Our target was a Roadblock/LAMTOR2 domain-containing protein from an unclassified planctomycete.

Target sequence: MNIYESLSSPSFTMNEQIARQVFDTVPEGGPLVLIMDRHGNRWPSNSDQFARLNISESLLEELCAKIDDGDEPIITQVHEYSIVAAGLATEQRDCGCILIAVPQSSPESTFSNVDLIEMLLGQFNVIARLIEKNNLLYEAQLRHYRVGAQSAIASN

Starting nanobody, our first working design, with residues numbered sequentially along the chain: QVQLVESGGGLVQAGGSLRLSCAASGYTDSIEFIGWFRQAPGKEREGVAAMFFEDDKPLYADSVKGRFTISRDKGKNTVYLQMDSLKPEDTATYYCAAYVEIGPGLFKPQWGQGTQVTVSS

Every structure and every verdict on binding in this talk was computed; none of it was measured at the bench.

## Mutant 1: histidine in place of Gly103

With this single mutation in the third binding loop, CDR3, the design ranked far lower. Gly103 had only brushed the target's Lys66, on a helix. With histidine there, the model no longer settled on a clear way of binding, so there were no new contacts to read. Histidine is much larger than glycine, and a crowded loop is a plausible reason. The working design stayed as it was.

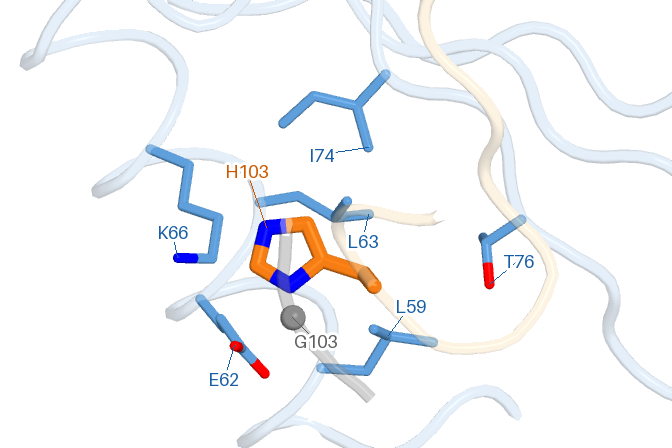
Histidine in place of Gly103, laid onto the earlier design's pose near target residues Leu59, Glu62, Leu63, Lys66, Ile74 and Thr76 (old side chain gray, new one orange, target blue). Here and below, any dashes link polar atoms that lie close in one sampled model; the text follows the consensus of the predictions, so the two can differ.

## Mutant 2: tryptophan in place of Gly103, arginine in place of Lys108

This pair of CDR3 mutations made the modelled interface deteriorate badly, and again no dependable pose emerged. Lys108 had packed against the target's Asp71, in a loop, and formed a salt bridge with it. Arginine keeps the positive charge, so losing charge is not an obvious explanation. Tryptophan's bulk at 103 may have mattered more, but the two changes came together and neither can be blamed alone. Neither was kept.

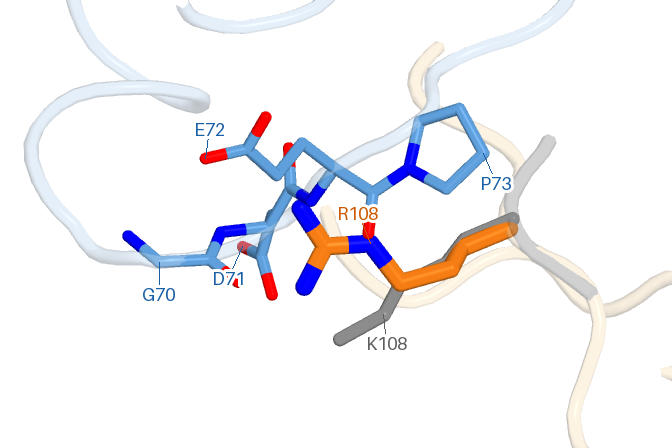
Arginine in place of Lys108, laid onto the earlier design's pose near target residues Gly70, Asp71, Glu72 and Pro73.

## Mutant 3: aspartate in place of Ile102, tyrosine in place of Lys108

Predicted affinity decreased sharply with this pair. In the working design, Ile102 packed on the target's Lys66, Asp71 and Ile74, and its backbone hydrogen-bonded to Lys66. Next to it, Lys108 held its salt bridge with Asp71. The mutant gave no trustworthy arrangement to compare. Together the mutations removed a greasy side chain and a positive charge that faced an acidic residue, which probably hurt, though the share of each is unknown. We went back to the working design.

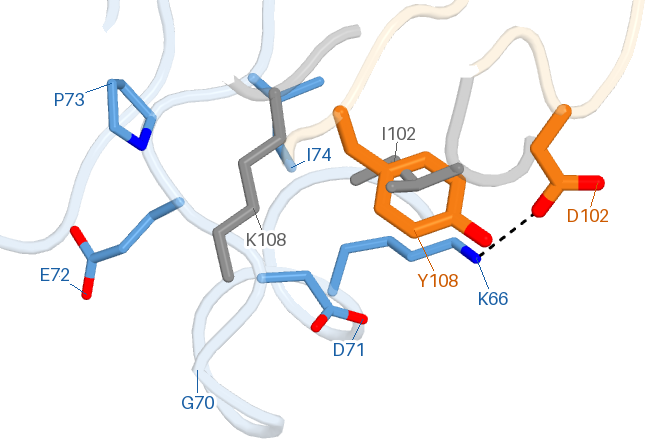
Tyrosine in place of Lys108 and aspartate in place of Ile102, with target residues Lys66, Gly70, Asp71, Glu72, Pro73 and Ile74.

## Mutant 4: glutamate in place of Ile102

On its own, this mutation was expected to reduce affinity by a large margin. The same isoleucine contacts were at stake, with Lys66, Asp71 and Ile74 of the target, and the model could not place the mutant with any certainty. A likely reason is that a charged side chain is a poor substitute for a greasy one against Ile74. Lys108 was untouched this time, so position 102 was sensitive in its own right. Ile102 stayed.

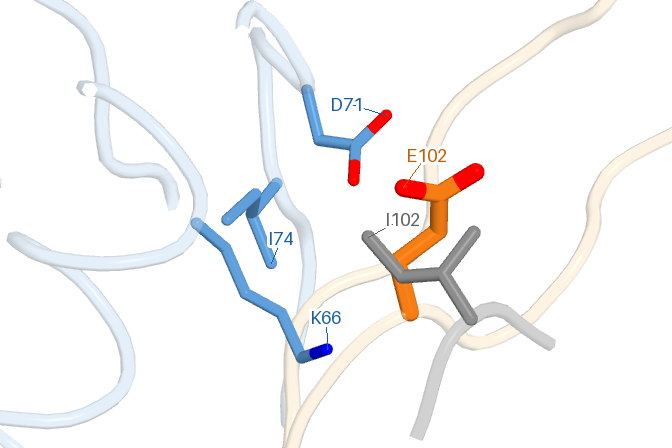
Glutamate in place of Ile102, laid onto the earlier design's pose near target residues Lys66, Asp71 and Ile74.

## Mutant 5: tyrosine in place of Gly103, histidine in place of Leu106

The modelled interaction became much weaker with these two CDR3 mutations. Leu106 had been one of the busiest residues in the loop, packing on the target's Glu62, Lys66, Ile74 and Thr76, while Gly103 had little contact of its own. No clear pose survived. Histidine is more polar than leucine and tyrosine far bulkier than glycine; either could have done the damage, and this mutant cannot tell us which. The working design did not change.

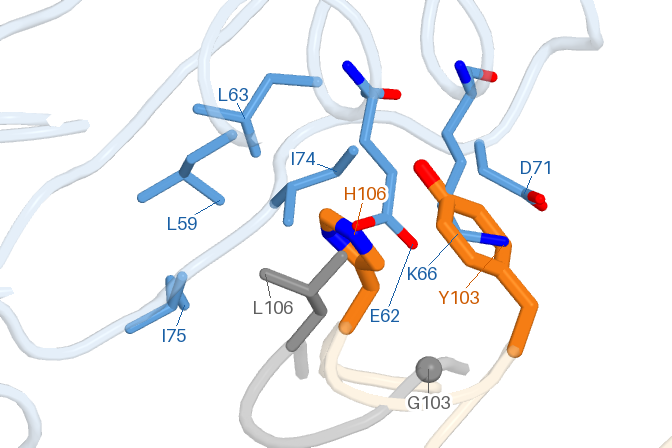
Histidine in place of Leu106 and tyrosine in place of Gly103, laid onto the earlier design's pose near target residues Leu59, Glu62, Leu63, Lys66, Asp71, Ile74 and Ile75.

## Mutant 6: phenylalanine in place of Gly35

Here we moved to the first binding loop, CDR1, and the mutant ranked far lower than the working design. Gly35 had made only slight contact with the target's Phe111, which sits on a helix. One might hope that a second aromatic ring would add packing there, but the model found no settled pose. Perhaps there was simply no room for so large a side chain. Glycine was retained.

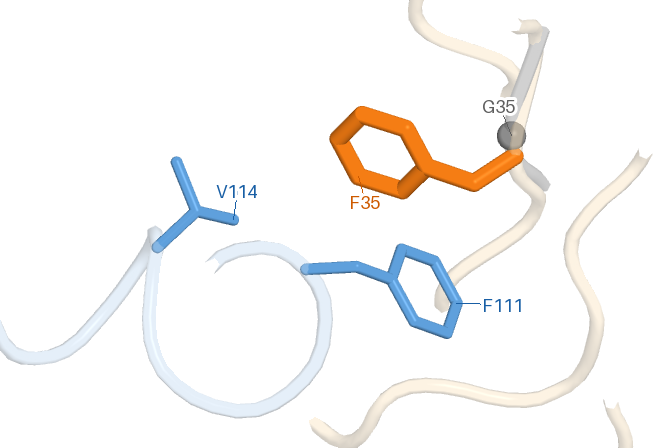
Phenylalanine in place of Gly35, with target residues Phe111 and Val114.

## Mutant 7: serine in place of Ala50, phenylalanine in place of Ile102

This pair, one mutation in CDR2 and one in CDR3, caused a steep drop in predicted affinity. Ala50 had packed on the target's Phe111, and Ile102 on Lys66, Asp71 and Ile74. Neither set of contacts could be followed into the mutant, whose pose was unclear. Serine is more polar than alanine and phenylalanine is larger than isoleucine, so either may have disturbed the fit; the pair leaves that open. Both original residues remained.

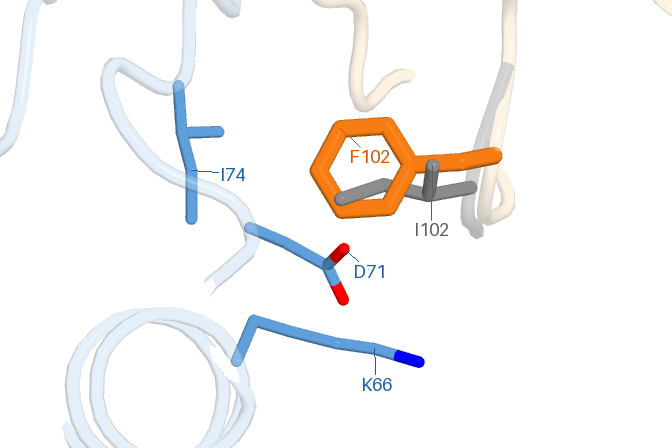
Phenylalanine in place of Ile102, with target residues Lys66, Asp71 and Ile74.

## Mutant 8: serine in place of Gly105

One small mutation in CDR3, and the modelled interface deteriorated drastically. The backbone of Gly105 had hydrogen-bonded to the target's Thr76, on a strand. Serine has a backbone too, so that bond was not ruled out in principle, yet no reliable pose appeared. The added side chain, small as it is, may have been too much for this part of the loop. The working design carried on with glycine.

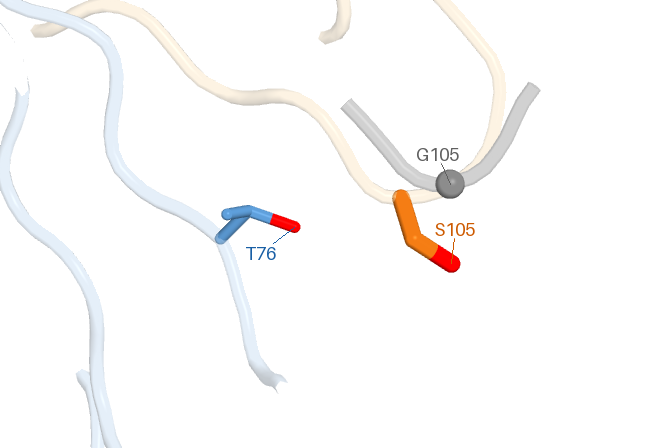
Serine in place of Gly105, with target residue Thr76.

## Mutant 9: asparagine in place of Tyr99

The modelled interface improved with this CDR3 mutation, and it became the new working design. That is curious at first sight, because Tyr99 had packed on the target's Ile75, whereas Asn99 only grazed Ile75 and Thr110. The gains came from elsewhere in the binder: Phe33 now packed on Thr110 and Phe111, and Pro109 on Ile75. The smaller side chain may have given these neighbors room to settle.

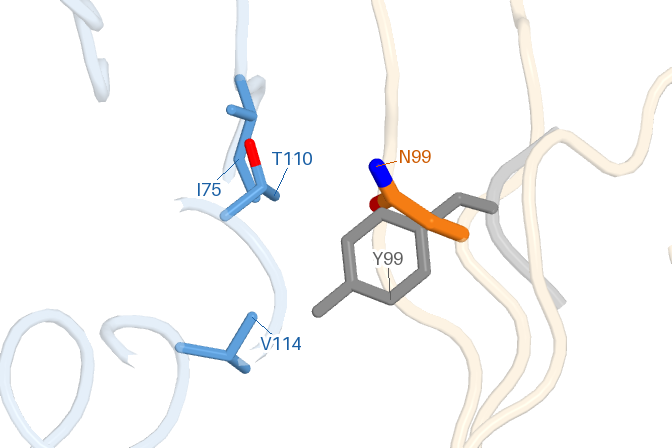
Asparagine in place of Tyr99, with target residues Ile75, Thr110 and Val114.

## Mutant 10: phenylalanine in place of Pro109

Predicted affinity increased again, and this mutation joined Asn99 in the working design. Pro109 had packed on the target's Pro73 and Ile75; Phe109 packed instead on Val114, on a helix. In CDR1, Glu32 and Phe33 both picked up packing on the target's Pro107. There were costs as well: Ile102 lost its packing on Lys66, and Lys108 its packing on Glu72. A large aromatic side chain probably suited the greasy surface around Val114.

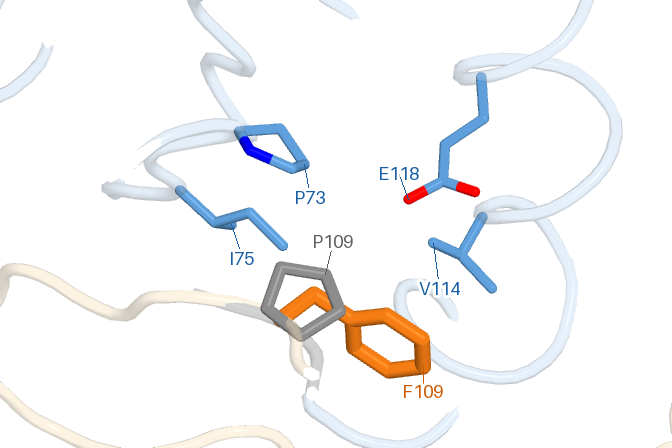
Phenylalanine in place of Pro109, with target residues Pro73, Ile75, Val114 and Glu118.

## Mutant 11: asparagine in place of Ala50

This mutant ranked far lower, although its contacts could still be read. Asn50 packed on the target's Phe111 just as Ala50 had, and Phe109 even gained Ile75. Glu32 and Phe33, however, lost their packing on Pro107. Those shifts hardly account for so large a fall. A polar side chain facing an aromatic ring may be part of it. Ala50 was kept.

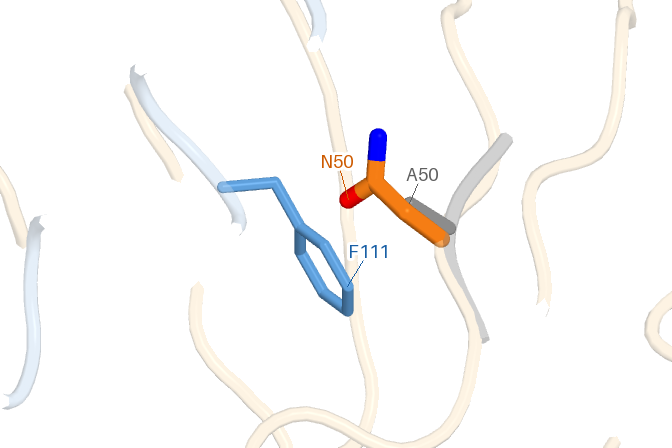
Asparagine in place of Ala50, with target residue Phe111.

## Mutant 12: arginine in place of Ile102

Arginine was expected to reduce affinity severely. By this stage Ile102 packed on the target's Asp71 and Ile74. A positive charge near Asp71 sounds attractive on paper, but the model gave no firm pose. As with glutamate here, losing a greasy side chain beside Ile74 is the likeliest problem. Isoleucine held its place.

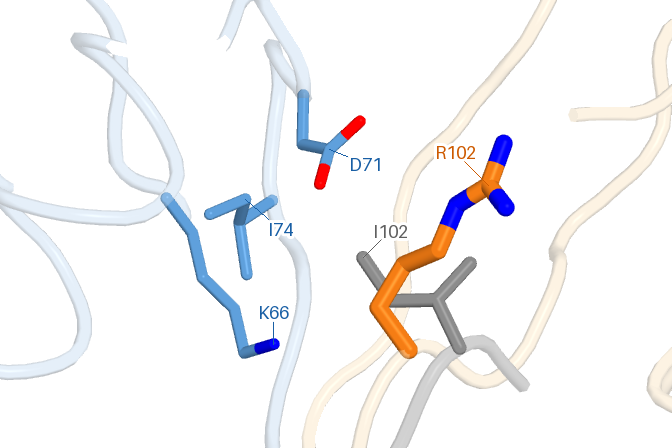
Arginine in place of Ile102, with target residues Lys66, Asp71 and Ile74.

## Mutant 13: arginine in place of Ala50

The modelled interaction grew far weaker with this CDR2 mutation. Ala50's packing on the target's Phe111 could not be traced in the mutant, for want of a consistent pose. Arginine is long and charged where alanine is small and greasy, so poor fit is a fair guess. The working design was unchanged.

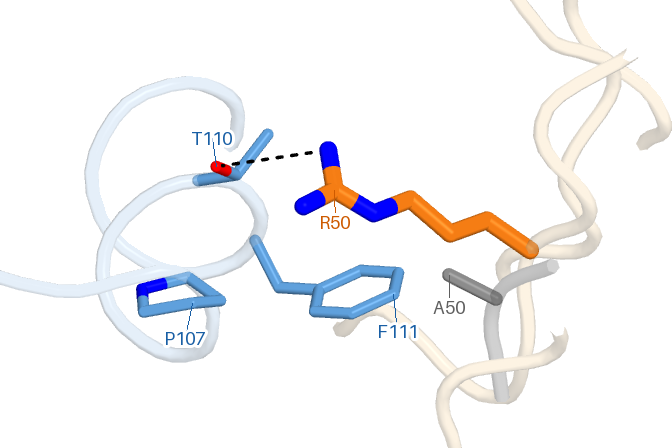
Arginine in place of Ala50, with target residues Pro107, Thr110 and Phe111.

## Mutant 14: glutamine in place of Glu32, tyrosine in place of Asn99

The pair ranked higher than the working design and replaced it, which brought the original Tyr99 back. Tyr99 now packed on the target's Ile75 and Thr110, and Phe109 gained packing on the same two residues. Gln32 had no steady contact, where Glu32 had packed on Pro107. Other losses were Lys57's salt bridge with Glu108, Leu106's packing on Thr76 and Phe107's packing on Ile75. Aromatic packing by Tyr99 and Phe109 may have outweighed them, but the pair does not separate the two mutations.

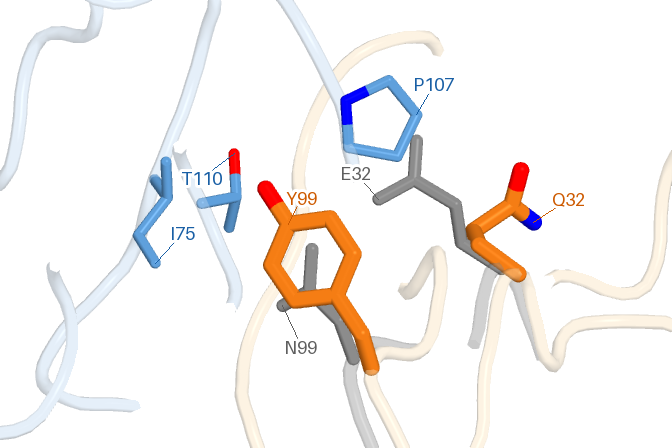
Tyrosine in place of Asn99 and glutamine in place of Glu32, with target residues Ile75, Pro107 and Thr110.

## Mutant 15: phenylalanine in place of Leu106

Predicted affinity stayed about the same, so the working design kept Leu106. Leucine had packed on the target's Glu62, Lys66 and Ile74; phenylalanine held those and added Leu59, Leu63 and Thr76. The longer contact list brought no predicted gain, and the contacts do not say why. Both side chains are greasy, which may be what matters most here.

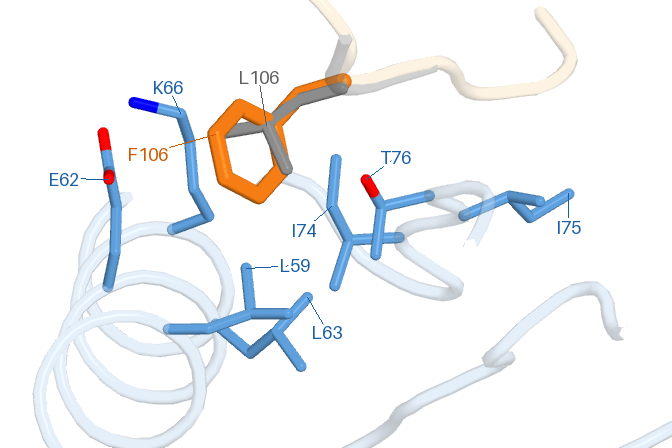
Phenylalanine in place of Leu106, with target residues Leu59, Glu62, Leu63, Lys66, Ile74, Ile75 and Thr76.

## The best design

Mutant 14 finished as the best design, ranked far higher than the starting nanobody. It differs from the start at two positions: Gln32 and Phe109.

Final sequence: QVQLVESGGGLVQAGGSLRLSCAASGYTDSIQFIGWFRQAPGKEREGVAAMFFEDDKPLYADSVKGRFTISRDKGKNTVYLQMDSLKPEDTATYYCAAYVEIGPGLFKFQWGQGTQVTVSS

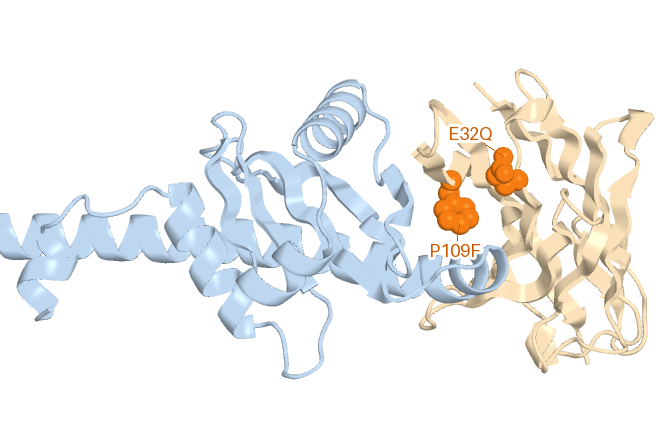
The whole final complex, with the target in pale blue, the binder in pale orange and the side chains that differ from the start as orange spheres.

## What this target wants from a binder

The predictions favor a greasy, partly aromatic surface against the target's Phe111, Val114, Thr110 and Ile75. Phe33, Phe37, Leu59, Tyr99 and Phe109 of the binder supply it. Position 109 preferred phenylalanine to proline. Position 99 depended on its surroundings: asparagine helped early, and tyrosine returned to advantage only after Phe109 was in place and alongside Gln32, whose own effect is unresolved.

Position 50 favored small, greasy alanine over asparagine or arginine. At 102, isoleucine beat both glutamate and arginine, so charge is best avoided there; aspartate and phenylalanine also failed, but only in pairs. Position 106 accepted leucine or phenylalanine equally, while histidine was tried only in a failed pair.

Glycine looked best at 35, 103 and 105, where every larger side chain tried went with a heavy loss, though tyrosine and tryptophan at 103 were never tested alone. Lys108 is worth keeping for its modelled salt bridge with Asp71, but its replacements also came only in pairs. Arg45, with modelled salt bridges to Asp115 and Glu118, suggests that positive charge suits that acidic edge, an idea no mutant tested.